A phenylalanine at the head of an unbroken run of hydrophobic residues marks the binding site on the target, an SRPBCC family protein from Evansella. The binder is a 63-residue minibinder with two helices. Every structure and every judgment of binding here comes from computation, not from experiment.

Target sequence: MAKGRFEYKTVIKKDRRLVWDFFSDPANLQKITSFPRVQVIRDSEQEERIKIKLNFFLFRITWYAVITEKRDQDYFIDEGDNLPFPLRHWKHTHQFESSGTGTIMTDKVEYRAFAPDFLVKMMLILMFKSREKKIRSIFRWI

Starting design: DDDDDDDEELKKMAREALAGIEMLLERLKKAKEKGEGSEEAEMMELFLKEMKIMIKEFLKELD

This is the structural model for those sequences.
């Protein structure tokens, strides 16, 4: 079982309020993830529990992200619920810090999975690198 | 713009991951031939094949 931590930093040349408003809205996850394709389905009765559908080439995964902590413009934390094999634990901290005229966004992931660690790390690298490219494209125009 | 240097490091990591995936797929194949298969092993085989596709598609995007 892999058990680890992963960190990814993205520099965004926009003020922290703008960056926070974008990332704190779960619907925007769909806009920044092209691979795998992501569908975010919000439950009107439990806004903090967000259904996420991931469409891979060979299969689909559905899980829930639950917002467990949120502090305006500072950070928010989501934790995985109903995690699909091979995930056993998922905690994702989104941190935001002002840096000059821009924002440093730090993604910290704690995970446990019945998978080799290099596989989990490679999947995270692919996802966040692809996401960073989309983020830069989106924030250039706003 | 330092995209080319980052791309080369990422390509190297991706190729190393592909090599690791092939090795793990071969180990799963050999275990299955020995009758040591399981539902978890079959699910892992599926994830490994998916990762192989994802990495190859990602490498195409770096061109």
């Amino acid at each position: 079982m892999a058990k680890g931590r992963f960190e990814y930093k993205t520099v965004i040349k926009k003020d922290r309020r703008l960056v926070w408003d974008f990332f704190s809205d779960p619907a925007n996850l769909q806009k920044i993830t092209s691979f795998p394709r992501v569908q975010v389905i919000r439950d009107s009765e439990q806004e903090e529990r967000i259904k996420i559908k991931l469409n891979f080439f060979l299969f689909r995964i559905t899980w829930y992200a639950v917002i467990t902590e949120k502090r305006d413009q500072d950070y928010f934390i989501d934790e995985g619920d109903n995690l699909p094999f091979p995930l056993r634990h998922w905690k994702h901290t989104h941190q935001f810090e002002s840096s000059g005229t821009g924002t440093i966004m730090t993604d910290k992931v704690e995970y446990r999975a019945f998978a080799p660690d290099f596989l989990v790390k490679m999947m995270l690298i692919l996802m966040f690198k692809s996401r960073e490219k989309k983020i830069r494209s989106i924030f250039r125009w706003i | 713009d330092d995209d080319d240097d980052d791309d080369e490091e990422l390509k190297k990591m991706a190729r190393e991951a592909l090599a690791g995936i092939e090795m793990l797929l071969e180990r799963l194949k050999k275990a299955k031939e020995k009758g040591e298969g399981s539902e978890e092993a079959e699910m892992m085989e599926l994830f490994l094949k998916e990762m192989k596709i994802m990495i190859k598609e990602f490498l195409k995007e770096l061109d």

That phenylalanine is target F56, followed by F57, L58 and F59. The binder's second helix lies along this run and also reaches target F35, F85 and P86. Its first helix follows a helical stretch of the target from F118 to K129. Each mutant is made from, and compared with, the working design, meaning the best design so far.

The first mutant combines A17->S and E50->K and is predicted to bind more weakly. Originally, binder A17 rests against target M122, while E50 hydrogen-bonds to the backbone of target F57 and L58. Lysine cannot accept such bonds, but the mutant cannot be placed reliably, so its contacts and the share of each swap remain uncertain.

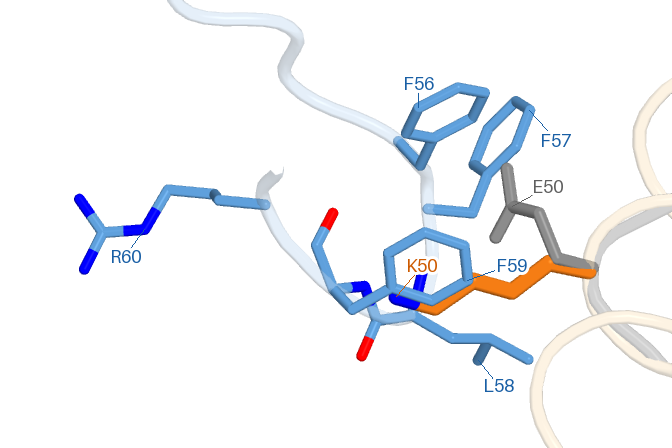
E50->K overlaid on the earlier pose near target F56 to R60, with the old side chain gray, the new one orange and target residues blue. In every panel, a dashed line is a polar contact in that particular model; the text goes by what most predictions agree on, which may be fewer bonds.

M43->K, in the second helix, gives a better predicted binder. Lysine lies against target F85 as methionine did, but the binder shifts, and its D6 and D7 form salt bridges with target R136 and K133. The gain may come from these distant charge pairs. K43 enters the working design.

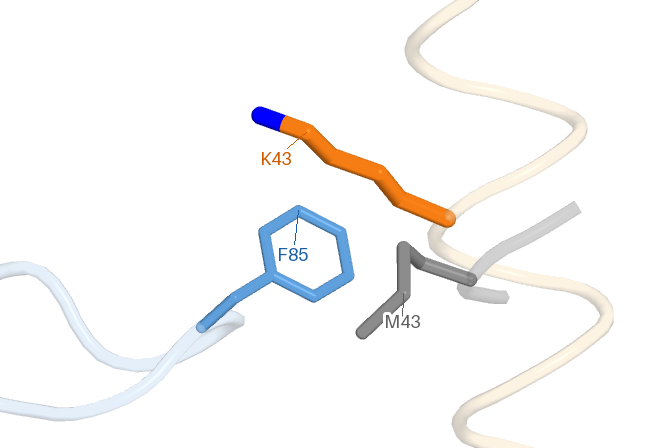
M43->K beside target F85.

E50->V is predicted to be harmful. Valine meets target F56, F59 and I61 but cannot make the glutamate's hydrogen bonds to the target backbone. The binder moves and its D6 separates from target R136, suggesting that the hydrogen bonds help position this design.

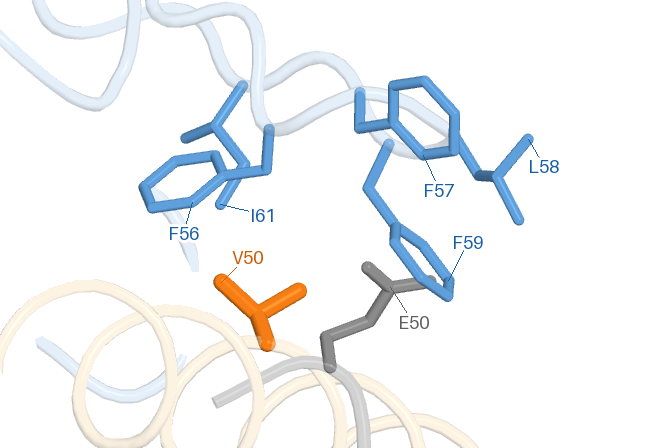
E50->V with target F56, F57, L58, F59 and I61.

With F58->D, the design is predicted to bind far more weakly. Binder F58, late in the second helix, sits against target F35 and S130. No dependable pose emerges for the mutant, but a short, charged side chain is plausibly a poor substitute for a ring beside an aromatic neighbor.

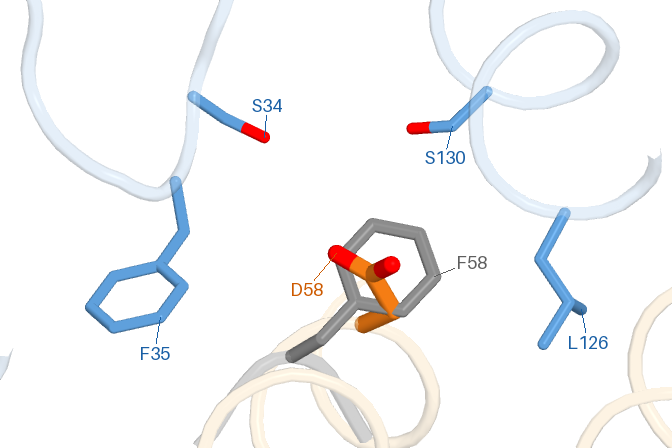
F58->D with target S34, F35, L126 and S130.

Pairing D6->E with E50->I yields a poorer predicted binder. The salt bridge from binder position 6 moves from target R136 to K129, while I50 contacts target F56, F59 and I61 without the former backbone hydrogen bonds. Either change could contribute.

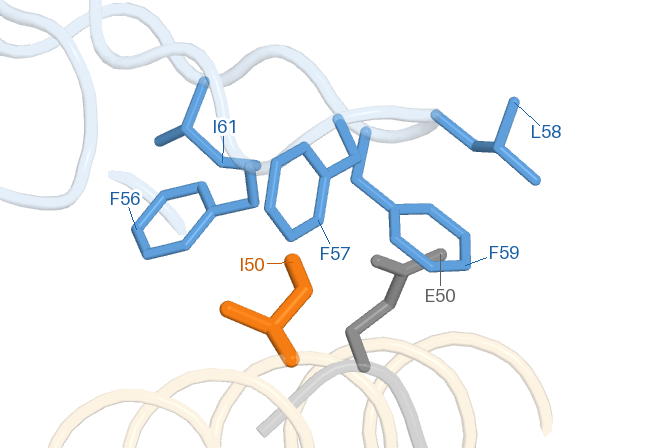
E50->I beside target F56 to F59 and I61.

Together, I21->A and I55->A are predicted to be very harmful. Binder I21 leans on target L119 from the first helix, and I55 on target F35 and M123 from the second. A21 only grazes its partner and A55 keeps no lasting contact, so lost hydrophobic bulk is the likely cost, though it cannot be divided between the swaps.

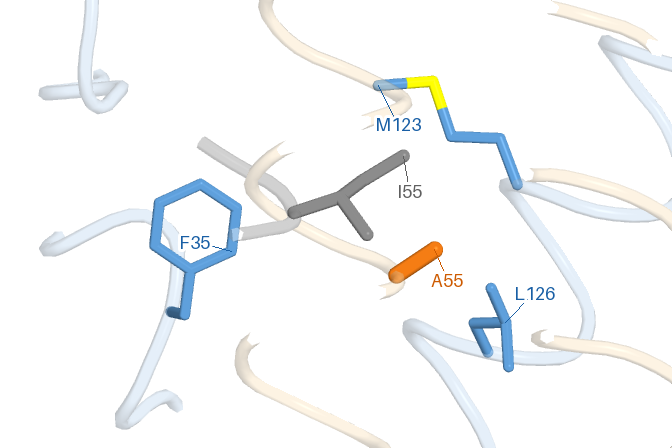
I55->A with target F35, M123 and L126.

The mutant carrying G20->A and M51->V is predicted to bind more tightly. Binder G20 hardly reaches target F118, whereas A20 settles against target M122. At position 51, the methionine's contact with target F56 gives way to a glancing one with M123. Alanine also favors a helix more than glycine does, which may help, but neither swap is tested alone. Both are carried forward.

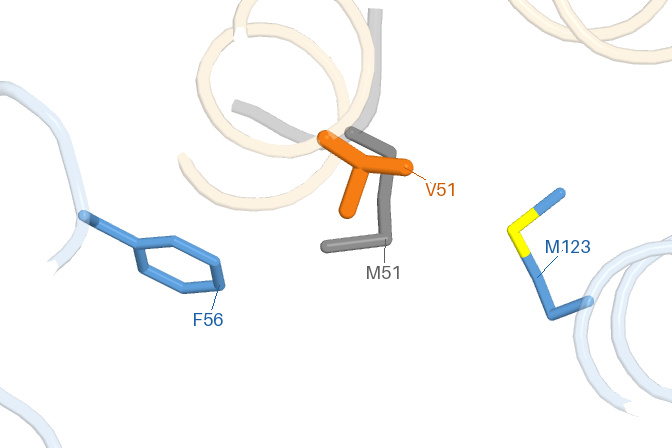
M51->V with target F56 and M123.

E50->I on its own makes a poorer predicted binder. Isoleucine again trades hydrogen bonds to the backbone of target F57 and L58 for nonpolar contact with F56, F59 and I61. The pose changes, and binder D3 and E9 lose their salt bridges to target R140 and K129. In this setting, the packing apparently does not repay the loss.

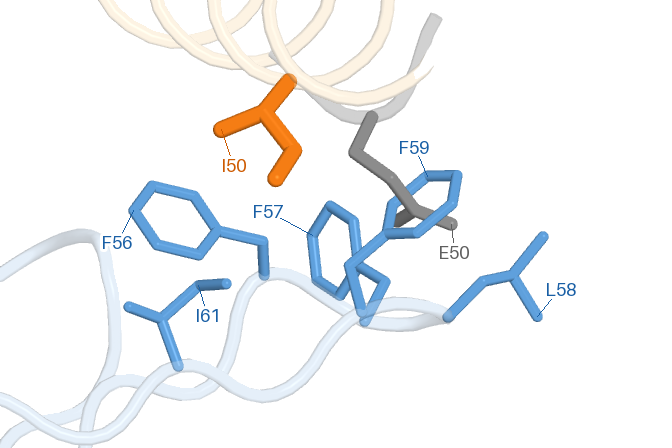
E50->I among target F56, F57, L58, F59 and I61.

A mutant with D6->Q and L10->N, both in the first helix, is predicted to bind much more weakly. Neutral Q6 gives up the salt bridge to target R136. Binder L10 had nestled against target K129 and S130, but N10 merely brushes M122, I125 and K129 as the binder shifts. Losing charge and nonpolar surface together probably loosens this end.

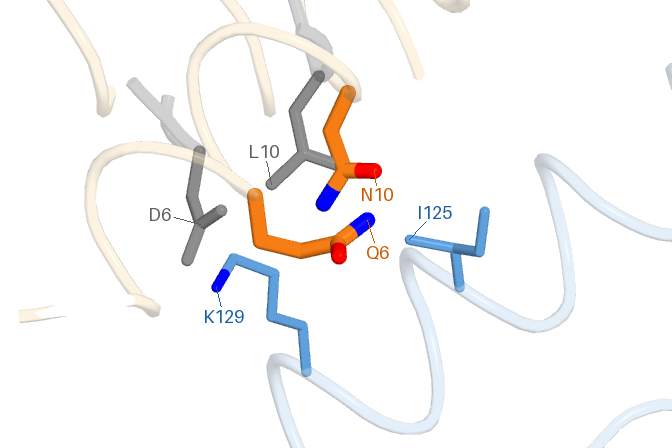
L10->N and D6->Q near target I125 and K129, with the old binder overlaid on the new pose.

Combining A17->L with E50->I is predicted to be helpful. Binder A17 scarcely reaches target M122 and M123, while L17 engages both and extends to target F35. Binder I50 lies on target F56 and F59. Since E50->I alone was unfavorable in the same design, the gain points to leucine, probably by filling space that alanine leaves empty. Both swaps join the working design.

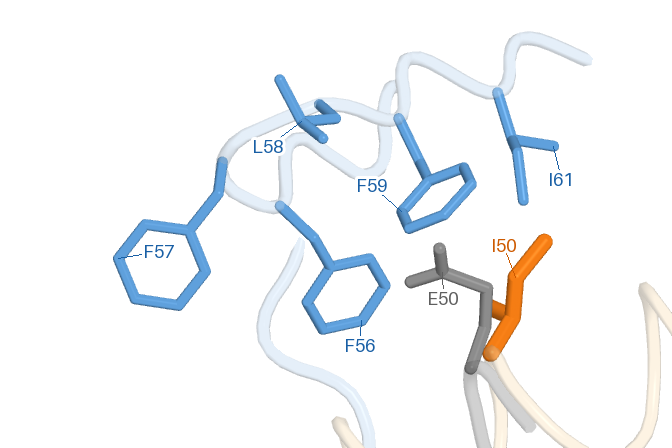
E50->I next to target F56 to F59 and I61.

M54->Y, in the second helix, is predicted to weaken binding. Tyrosine keeps the methionine's contacts with target F35, P36 and F56 and adds M123 and M127, yet binder D3, D6 and E9 lose their salt bridges. The larger, stiffer side chain may be accommodated at the expense of the charged end of the interface.

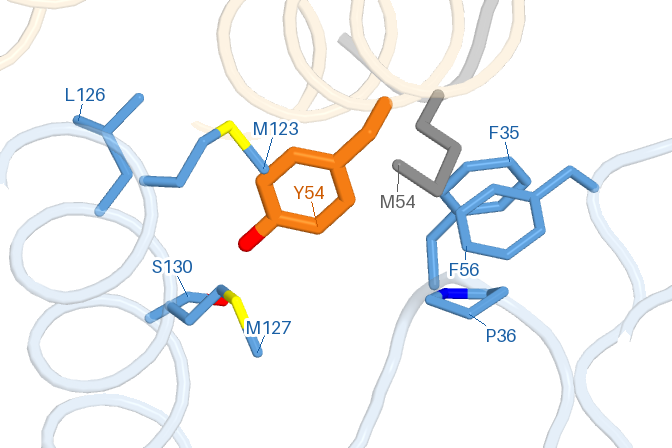
M54->Y with target F35, P36, F56, M123 and M127.

I53->Q and F58->K together produce a far poorer predicted binder. Binder I53 had contacted target F56, and Q53 only skims target F57. The ring of binder F58 had fitted among target S34, F35, L126 and S130, where lysine offers just a hydrogen bond to S130. Both swaps remove hydrophobic contact, and this mutant cannot separate their effects.

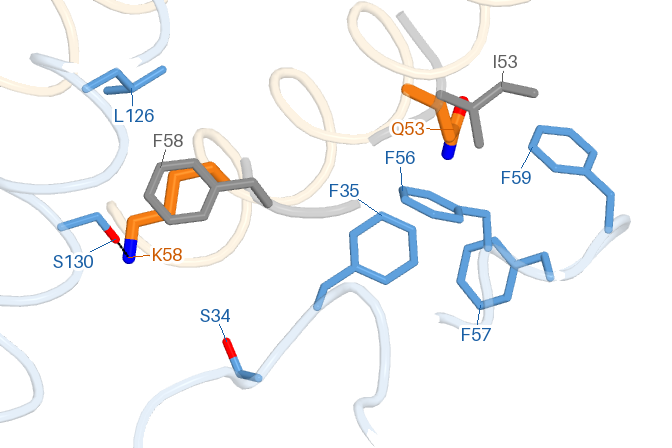
F58->K and I53->Q with target S34, F35, F56, F57, F59, L126 and S130.

When F58->K is paired with D6->E, the design is again predicted to bind far more weakly. Binder E6 preserves the salt bridge to target R136, while K58 makes only marginal contact with target S130. The missing ring is the likelier cause.

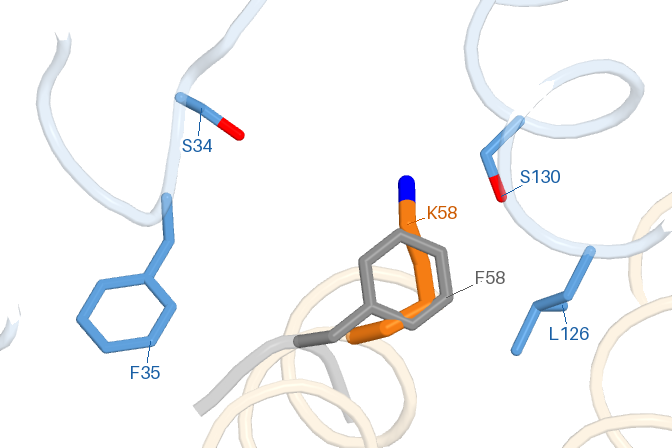
F58->K beside target S34, F35, L126 and S130.

E16->G with E40->D is predicted to be harmless. Binder position 16 is at the fringe of target M122 with either residue. Binder E40 rests on target F114, and the shorter D40 makes only faint contact with target F85. Neither position seems to contribute much, and the working design stays as it is.

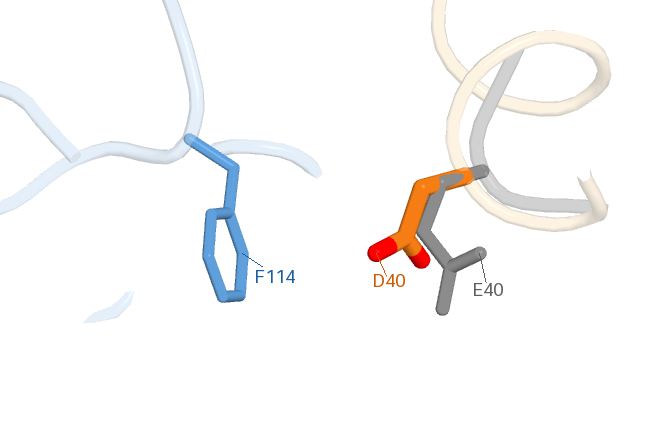
E40->D near target F114.

D6->I and L24->F leave predicted binding about the same. Binder I6 stays against target K133 but cannot pair with R136, and F24 keeps target L119 while exchanging F118 for P116. Either that salt bridge is dispensable or the swaps offset each other. Neither is kept.

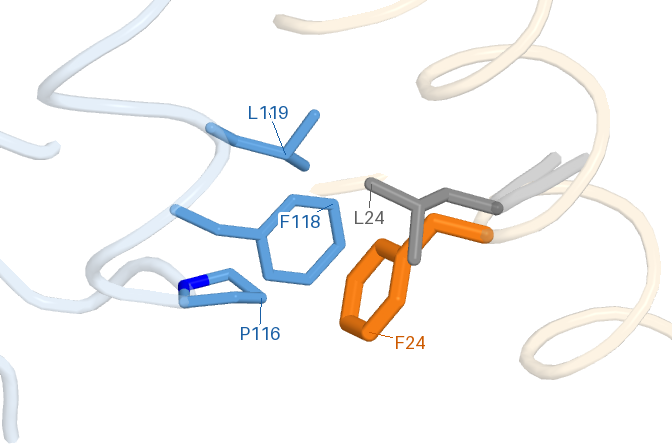
L24->F with target P116, F118 and L119.

The combination of L28->V and M54->Y is predicted to be harmful. Binder position 28 has no persistent contact with the target before or after. Y54 again reaches target M123 and M127, and the salt bridges of binder D3, D6 and E9 again disappear. The match with M54->Y alone implicates the tyrosine.

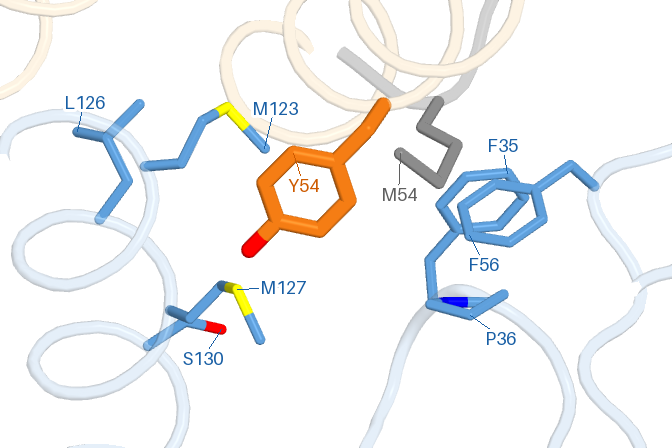
M54->Y among target F35, P36, F56, M123 and M127.

F58->K by itself gives a much poorer predicted binder. Lysine hydrogen-bonds to target S130 in place of the ring's broad packing, and binder L17 and I55 also lose touch with target F35. This swap is therefore enough for a large predicted loss, perhaps because the ring holds together a whole cluster around target F35.

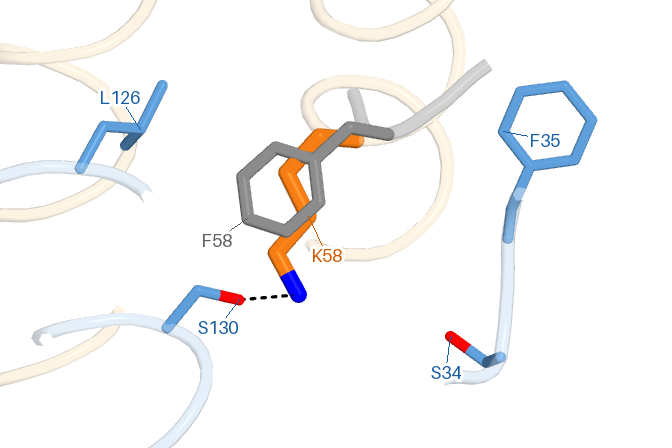
F58->K with target S34, F35, L126 and S130.

I53->Q by itself is predicted to be harmless. Glutamine lies against target F56 as isoleucine did, so this position appears to tolerate a polar group, and the earlier loss with F58->K is best assigned to the lysine. The working design retains I53.

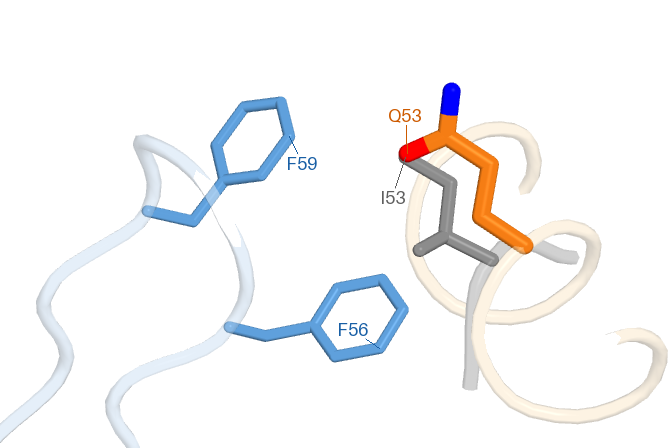
I53->Q beside target F56 and F59.

The mutant with E16->D and F47->I is predicted to bind more weakly. Binder position 16 remains peripheral to target M122. Binder F47 spans target F85, P86 and M123, whereas I47 no longer reaches M123. The shorter reach is the more plausible cause, although the swaps are not separated.

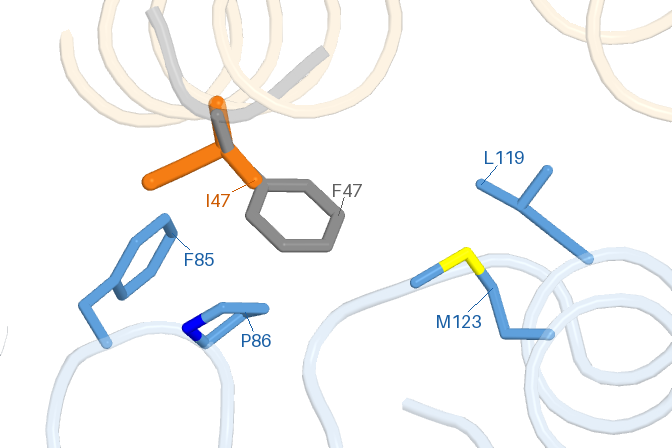
F47->I with target F85, P86, L119 and M123.

The best design overall carries A17->L, G20->A, M43->K, E50->I and M51->V. It is predicted to bind far more tightly than the starting design, and its interface is modelled with confidence.

Final design: DDDDDDDEELKKMARELLAAIEMLLERLKKAKEKGEGSEEAEKMELFLKIVKIMIKEFLKELD

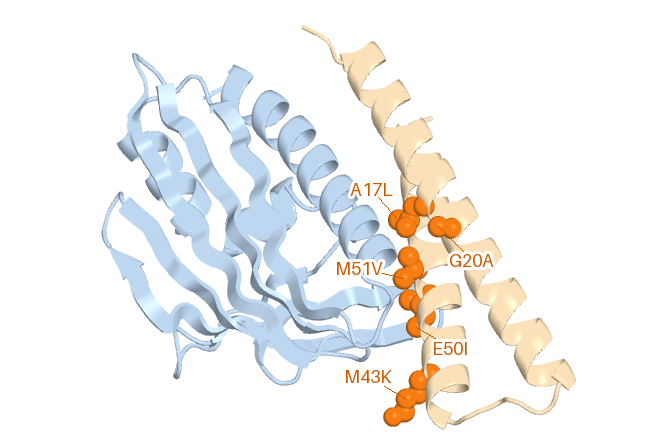
The final complex, with the target pale blue, the binder pale orange and side chains that differ from the start as orange spheres.

The predictions favor a binder that builds a hydrophobic cluster around target F35 and the nearby M122, M123 and L126. The clearest preferences are phenylalanine at binder position 58, leucine over alanine at 17, and methionine over tyrosine at 54. Paired swaps suggest, less directly, keeping F47 across target F85, P86 and M123, retaining the bulk of binder L10, I21 and I55, and combining A20 with V51.

Around that core, the predictions favor lysine at binder position 43, beside target F85. The binder's acidic N-terminal end faces target K129, K133, R136 and R140, although no individual salt bridge is shown to be essential. At binder position 50, glutamate is preferred to valine or isoleucine in single swaps, and isoleucine appears in a better predicted binder only alongside L17. Binder positions 16, 40 and 53 look more forgiving. The changes the predictions advise against are a charge at 58, a tyrosine at 54, and smaller or polar replacements for the other large nonpolar side chains that carry the interface.